Designing a nanobody against ClpS

How can a binder cover exposed hydrophobic side chains while satisfying the polar groups beside them? This is the problem at a site on ClpS, the ATP-dependent Clp protease adaptor protein from Bacteroidota, where helices bearing aromatic and aliphatic residues adjoin a loop rich in aspartate and asparagine.

Target sequence: MAFEYQTDTKTLVLEELTSLKSIVLYNDDVNTFDWVIESLMQVCGHTAEQAEQCAWITHLKGKCEVKNGTYEELEPMCTELLNRGLSAEIH

Starting nanobody: EVQLVESGGGLVQPGRSLTLSCAASGSSFDLNTMGWYRQAPGKQRELVAAINGGYTMYADSVKGRFTISRDNAKNSIYLQMNSLRPEDTALYYCARTENFNADVAYWGQGTQVTVSS

Backbone model:
Amino acid sequence: MAFEYQTDTKTLVLEELTSLKSIVLYNDDVNTFDWVIESLMQVCGHTAEQAEQCAWITHLKGKCEVKNGTYEELEPMCTELLNRGLSAEIH
Amino acid sequence: EVQLVESGGGLVQPGRSLTLSCAASGSSFDLNTMGWYRQAPGKQRELVAAINGGYTMYADSVKGRFTISRDNAKNSIYLQMNSLRPEDTALYYCARTENFNADVAYWGQGTQVTVSS
Repeated sequence: MAFEYQTDTKTLVLEELTSLKSIVLYNDDVNTFDWVIESLMQVCGHTAEQAEQCAWITHLKGKCEVKNGTYEELEPMCTELLNRGLSAEIH
Repeated sequence: EVQLVESGGGLVQPGRSLTLSCAASGSSFDLNTMGWYRQAPGKQRELVAAINGGYTMYADSVKGRFTISRDNAKNSIYLQMNSLRPEDTALYYCARTENFNADVAYWGQGTQVTVSS
């Protein structure tokens, strides 16, 4: 029981550390297309084409998944998007 | 108050061209998204084309055939529609949103385009 519990605990922690999440960008009424596109390129590593496509999807559909990764990878990116005044969450 | 007035609709034969115009009154629109939507009978309203600054977007069904443009001095946008098909028959609406906001803030009354022999 103790070995199995420790093994299960380590497995659960590893699964949490490696589980894939997404950053979702939400629309807003204050930021320009230029700022959104620049931010996606600089923070999330988008090409100009990817960033423009995500900007249009976010604008027209209300939200867009802009980056996939582990929580550890995404947290600093999402924080920087928020510091830039964008509306972003990790899901 | 912003008002949007569409013009340029009509009956045309397949393969021909038509230009729609939308004049906006009231406020500057250089930071706003302007666009064209269409609604065919029994269908949901769909986005055709949109423009914000130097960025344009087109529905897949019209890419290569339709071109959206704007004239800031006249507070107007245009839709050049080439190679028209019967499937393009619809009521075409001019629309305006604010900045990076998805909600359409203003709609025109619409202009009918009918493509048939």

All structures and binding effects described here are predictions, and none has been measured. Numbering is sequential along each chain, not by an antibody scheme. Mutations are always in the binder, and each variant is compared with the parent sequence, the best design so far.

1. T33S/Y55K. In CDR1, T33 rests against target W56 and H59 and hydrogen-bonds to the latter. In CDR2, Y55 covers target F33, I37, E52 and W56 and hydrogen-bonds to target D34. Predicted binding is greatly reduced, and the variant cannot be placed reliably. Lost packing at either position could be responsible.

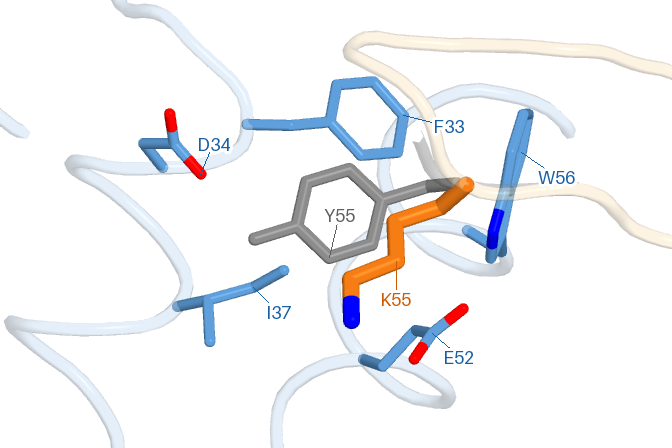
Y55K laid onto the parent's pose, with the old side chain gray, the new one orange and target F33, D34, I37, E52 and W56 blue. Only one of the repeated predictions is pictured each time, with dashes for its possible hydrogen bonds; the discussion ignores those that don't recur across predictions.

2. I51M/T97H. Binder I51 only grazes target W56, while T97 in CDR3 hydrogen-bonds to target H59. Predicted binding is essentially unchanged, so the parent sequence stays. The methionine remains peripheral, and the histidine leans on target H59, perhaps making up for the lost bond.

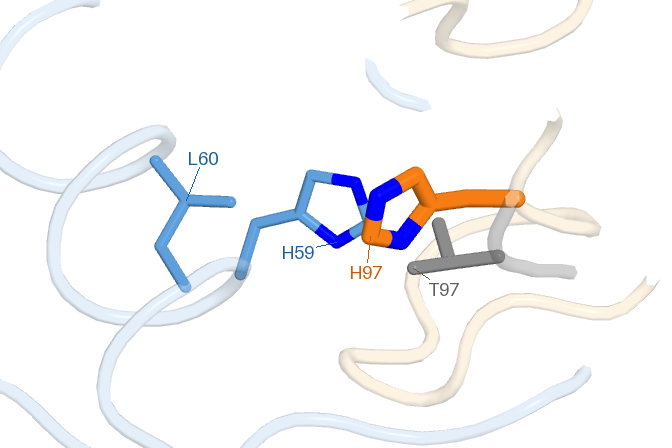
T97H beside target H59 and L60.

3. F100L. In CDR3, F100 sits in a pocket formed by target N27, D28, F33, V36, A55, T58 and H59, with a main-chain bond to target D28. The predicted effect is neutral, and the mutation is not kept. Leucine touches target F33 and H59, and its backbone bonds to target N27 and H59. Binder A102 gains contact with target L60, while binder N101 loses its bond to target D28, so gains and losses may cancel.

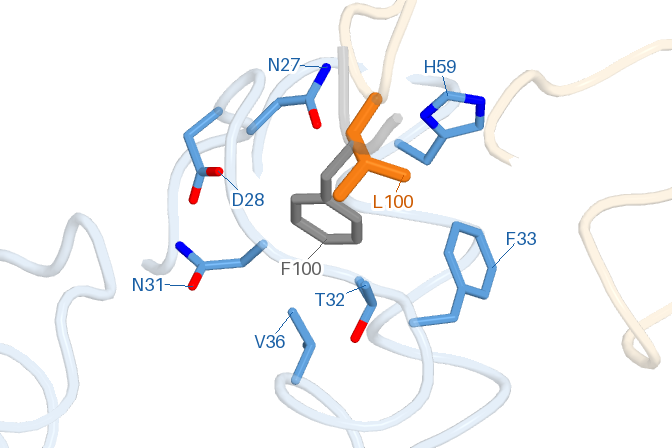
F100L among target N27, D28, N31, T32, F33, V36 and H59.

4. M57E/T97S. In CDR2, M57 lies across target W56 and L60, while binder T97 bonds to target H59. The modelled interface deteriorates sharply, leaving no dependable pose. A carboxylate is probably costly against this nonpolar patch, although the two mutations are not separated here.

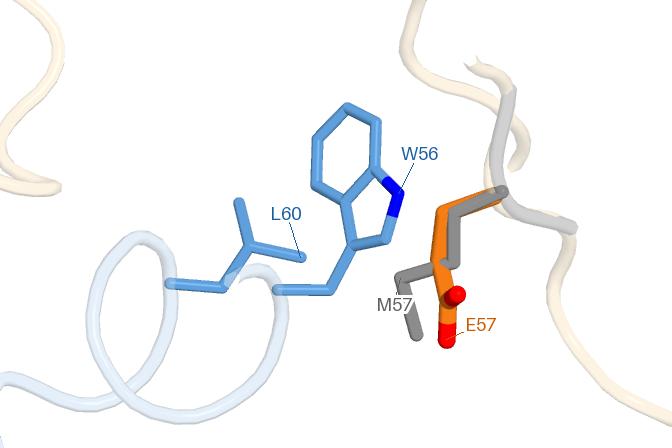
M57E laid onto the parent's pose, with target W56 and L60.

5. Y55E/E98R. Binder Y55 covers the helical face and bonds to target D34, whereas E98 in CDR3 has no lasting contact. The predicted effect is negative, and no clear binding mode emerges. The new glutamate would lie near target D34 and E52, making charge repulsion a plausible cause.

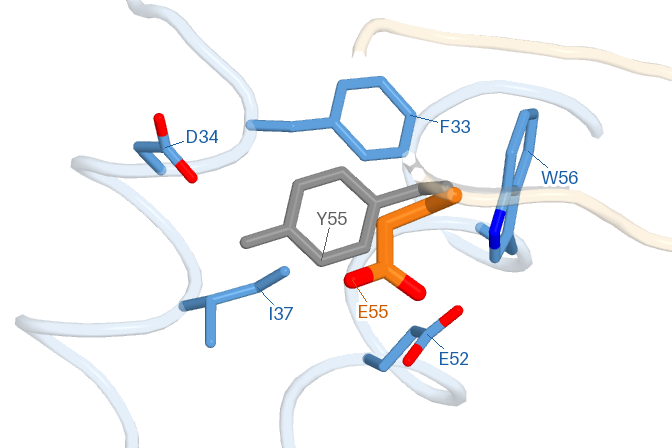
Y55E laid onto the parent's pose, with target F33, D34, I37, E52 and W56.

6. T33Q/Y55H. Both original residues touch target W56, and they bond to target H59 and D34, respectively. This variant is predicted to bind much more weakly, and its placement is uncertain. Glutamine may be too long for the threonine's space, and histidine may fall short of the tyrosine's partners.

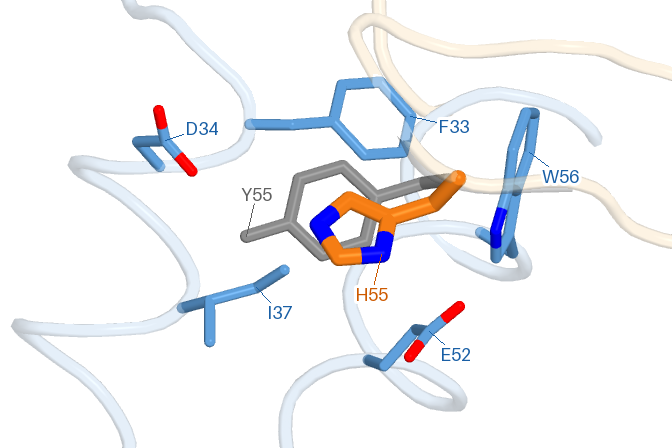
Y55H laid onto the parent's pose, with target F33, D34, I37, E52 and W56.

7. N99F/F100Y. In CDR3, N99 touches target D29 and bonds to its backbone, while binder F100 fills the pocket. Predicted binding is about the same, and the parent sequence is retained. Both new rings lie against target D29, with tyrosine outside the pocket. Contact with target L60 passes from binder L47 to A102, and binder N101 loses its bond to target D28. The contacts do not explain why these losses cost so little.

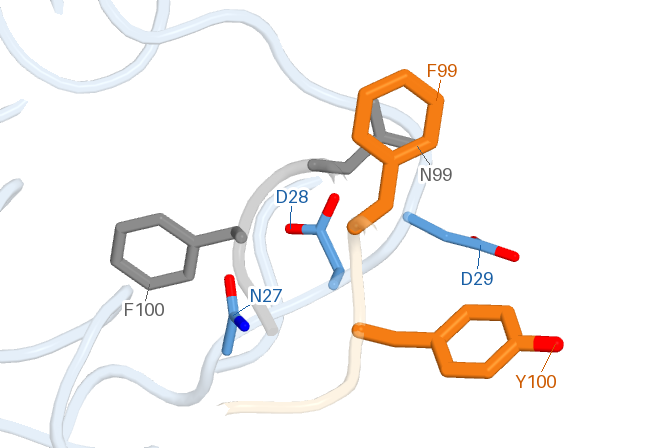
N99F/F100Y near target N27, D28 and D29, with the parent laid onto the new pose.

8. Y55N/N101F. Binder Y55 spans the helical face, and N101 in CDR3 touches target D29 and shares a main-chain bond with target D28. The predicted effect is strongly negative, with no trustworthy pose. Asparagine is probably too small to replace the tyrosine, and phenylalanine may suit the acidic loop poorly.

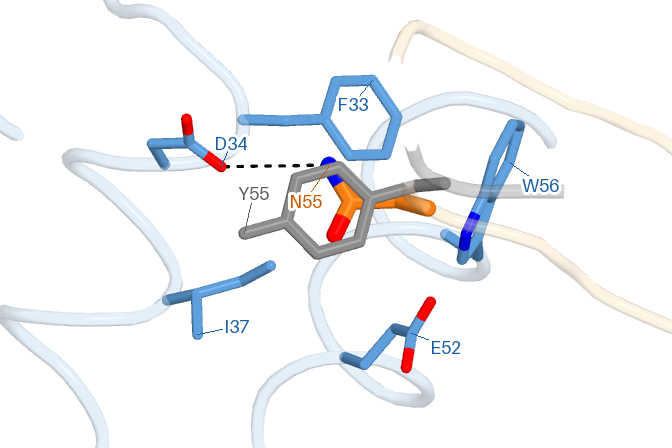
Y55N with target F33, D34, I37, E52 and W56.

9. N52V/N99Y. In CDR2, N52 contacts target F33, while binder N99 holds target D29. Predicted binding falls steeply, and new contacts cannot be assigned. Since variant 7 tolerates a ring at position 99, suspicion falls on the branched valine, but neither mutation is tested alone.

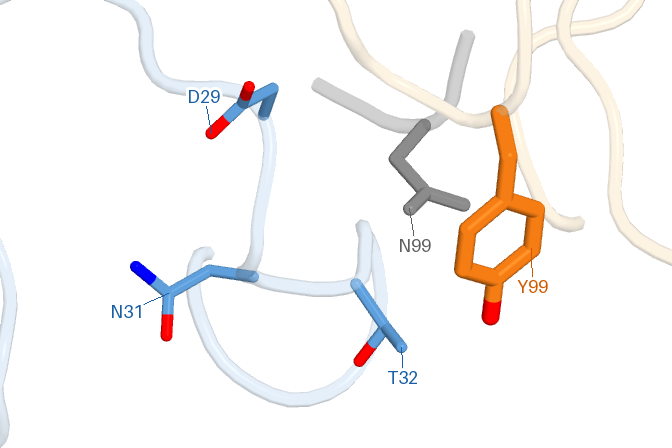
N99Y laid onto the parent's pose, with target D29, N31 and T32.

10. L31D/A102G. In CDR1, L31 has no consistent partner, and A102 in CDR3 only brushes target N27, H59, L60 and G62. Predicted binding is improved, and this becomes the parent sequence. Aspartate contacts target T32, and glycine forms a main-chain hydrogen bond with target H59. Removing the methyl group may let the backbones approach, though either mutation could supply the gain.

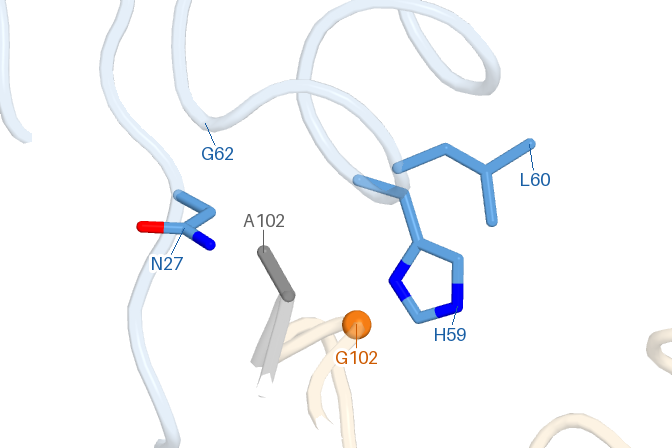
A102G with target N27, H59, L60 and G62.

11. T33H. The threonine sits against target W56 and H59, hydrogen-bonded to the latter. The modelled interface deteriorates severely, and the binder finds no well-defined position. This single mutation shows that position 33 is sensitive in its own right, probably because a ring cannot fit there and preserve the bond.

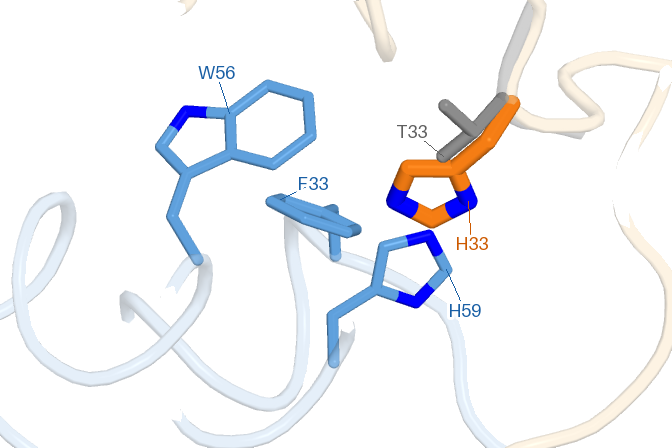
T33H laid onto the parent's pose, with target F33, W56 and H59.

12. Y55R/T97S. Binder Y55 covers the helical face and bonds to target D34, and in this parent T97 rests against target H59. The variant is predicted to bind more tightly, and both mutations are carried forward. Arginine keeps the tyrosine's packing partners and forms a salt bridge with target D34, while serine scarcely reaches target H59. Binder N101 gains hydrogen bonds to target N27 and D29, and binder G102 gains one to target H59. Both charge pairing and a resettled CDR3 may contribute.

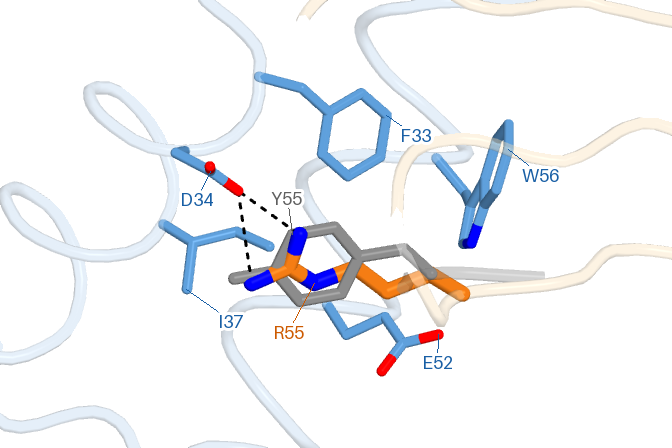
Y55R with target F33, D34, I37, E52 and W56.

13. R55Y/F100L. Binder R55 pairs with target D34, while binder F100 fills the pocket and bonds through its backbone to target N31 and H59. Predicted binding is reduced. Tyrosine trades the salt bridge for a hydrogen bond, leucine misses target A55, and binder G102 loses a bond to target H59. New backbone bonds from binder T56 and N99 to target W56 and H59, respectively, apparently do not compensate.

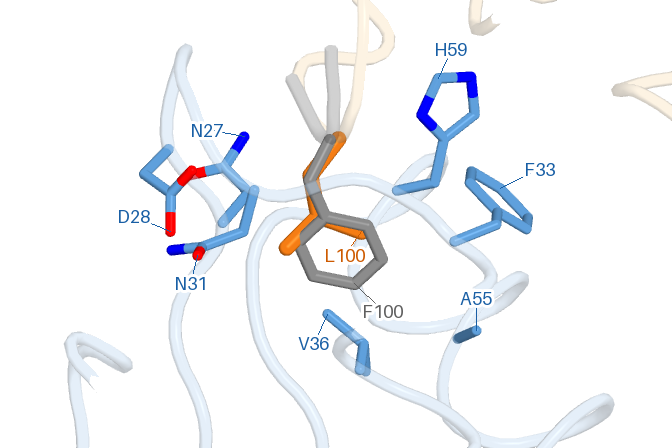
F100L among target N27, D28, N31, F33, V36, A55 and H59.

14. F100L. The phenylalanine contacts target N27, F33, V36, A55, T58 and H59. The predicted effect is negative. Leucine loses packing against target A55 and H59, and binder G102 again gives up a bond, although other backbone bonds form. The same mutation is neutral in variant 3, which suggests that the ring's value depends on the surrounding sequence. Because variant 13 fares similarly, the separate worth of R55 remains unclear.

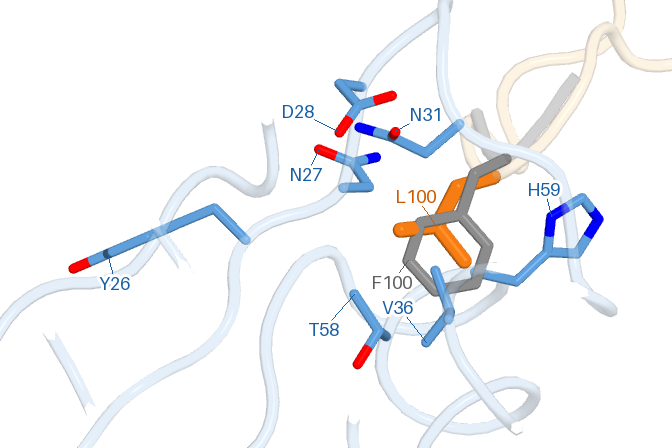
F100L among target Y26, N27, D28, N31, V36, T58 and H59.

15. N99L. The asparagine touches target D29 and bonds to its backbone. The modelled interface improves, giving a new parent sequence. Leucine lies along target D29, V30 and T32, and binder F100 regains a main-chain bond with target D28. Broader nonpolar contact seems to outweigh the loss of the asparagine's bond and of those from binder N101 to target N27 and D29.

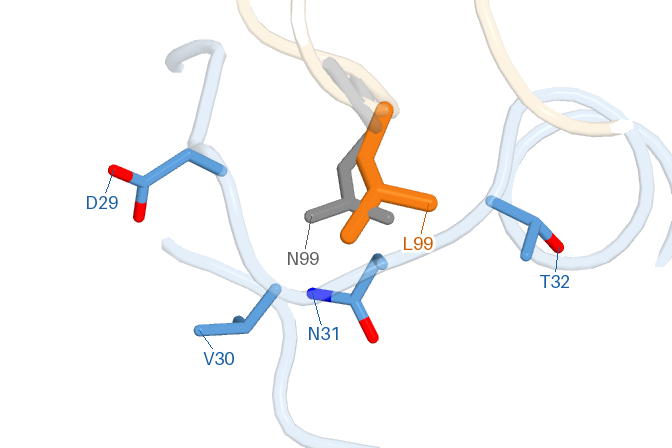
N99L with target D29, V30, N31 and T32.

16. T33I/L99N. Binder T33 touches target W56 and bonds to target H59, while binder L99 covers target D29, V30 and T32. Predicted binding is much weaker. Isoleucine adds contact with target F33 but has no hydroxyl for the bond, and asparagine reaches only target D29. Binder R55 also leaves target F33, and binder F100 loses its bond to target H59. The drop exceeds the gain in variant 15, so T33I probably adds a penalty of its own.

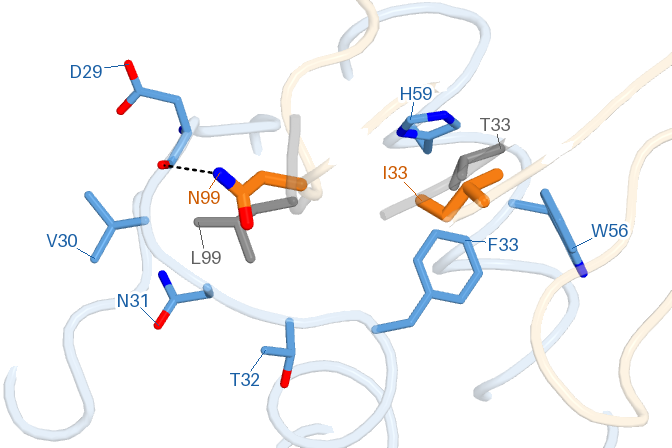
T33I/L99N with target D29, V30, N31, T32, F33, W56 and H59.

17. R55P. The arginine stretches over target F33, I37, E52 and W56 and pairs with target D34. The predicted effect is large and negative. Proline loses target I37 and the salt bridge, and binder G102 loses a bond to target H59, despite new contacts from binder T56 and F100. Short reach and a constrained CDR2 backbone are both likely causes.

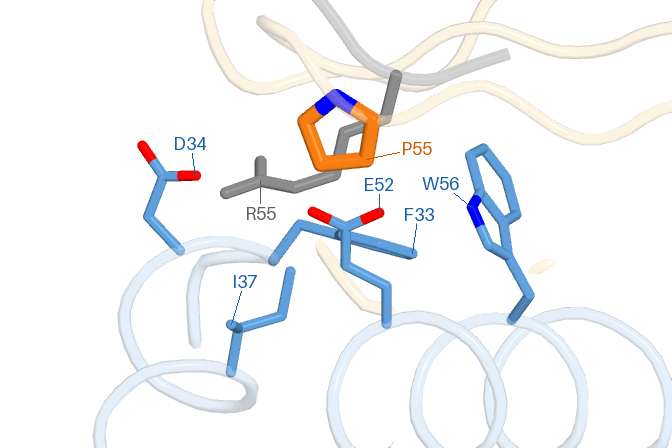
R55P with target F33, D34, I37, E52 and W56.

18. T56L/F100Q. In CDR2, T56 skims target E52 and W56, while binder F100 occupies the pocket. This variant is predicted to bind far more weakly. Leucine stays at the margin, and glutamine enters the pocket and bonds to the backbone of target A55. Burying an amide probably costs more in lost hydration than that bond repays.

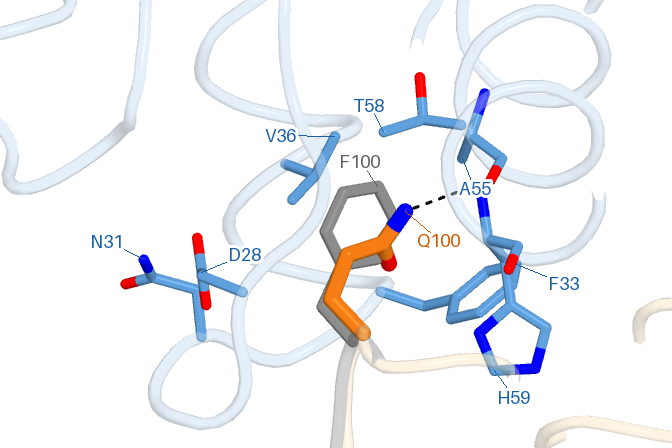
F100Q among target D28, N31, F33, V36, A55, T58 and H59.

19. D31S/F100N. Binder D31 contacts target T32, and binder F100 spans the pocket. Predicted binding is greatly reduced. Serine hardly meets target T32, and asparagine keeps target N27 and V36 but loses target F33, A55, T58 and H59. Binder R55 also loses target F33. An underfilled pocket is the likelier cause, though D31S may contribute.

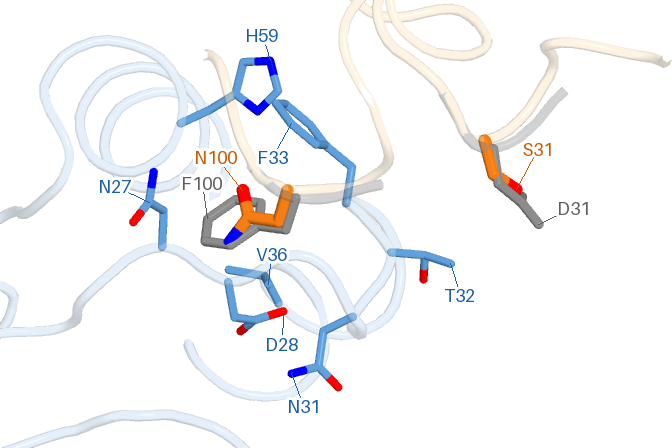
D31S/F100N with target N27, D28, N31, T32, F33, V36 and H59.

The best design is variant 15, which carries L31D/Y55R/T97S/N99L/A102G and is predicted to bind much more tightly than the starting nanobody.

Final sequence: EVQLVESGGGLVQPGRSLTLSCAASGSSFDDNTMGWYRQAPGKQRELVAAINGGRTMYADSVKGRFTISRDNAKNSIYLQMNSLRPEDTALYYCARSELFNGDVAYWGQGTQVTVSS

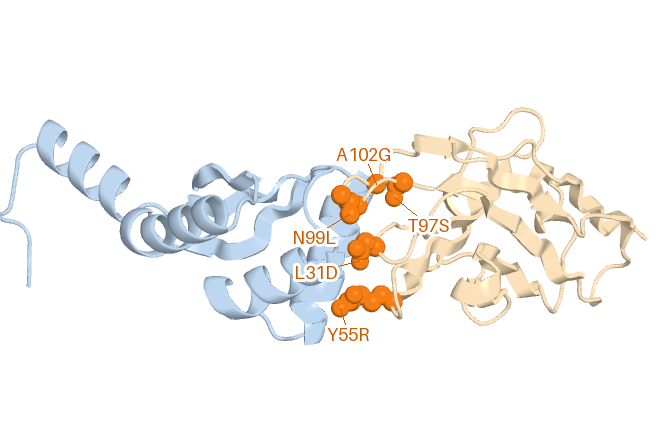
The final complex, with the target pale blue, the binder pale orange and side chains that differ from the start as orange spheres.

On the target's helices, the predictions favor threonine at binder position 33, small and able to bond to target H59, and a large residue at position 55 that both covers nonpolar surface and reaches target D34. Arginine does this in the best design, and tyrosine also serves. Positive charge alone may not suffice, since the variant with lysine fares poorly. Binder L47, A50, N52 and M57 complete the cover over target F33, W56 and L60.

In CDR3, the predictions favor phenylalanine at position 100 for the pocket, leucine at 99 along the target loop, and a backbone at 100 to 102 that can bond to target D28, N31 and H59. Glycine at 102 is favored together with aspartate at 31 in CDR1, as is serine at 97 together with arginine at 55. Although much of the evidence comes from paired mutations, the predictions argue against larger residues at binder position 33, short or acidic residues or proline at 55, negative charge at 57, and polar amides at 100.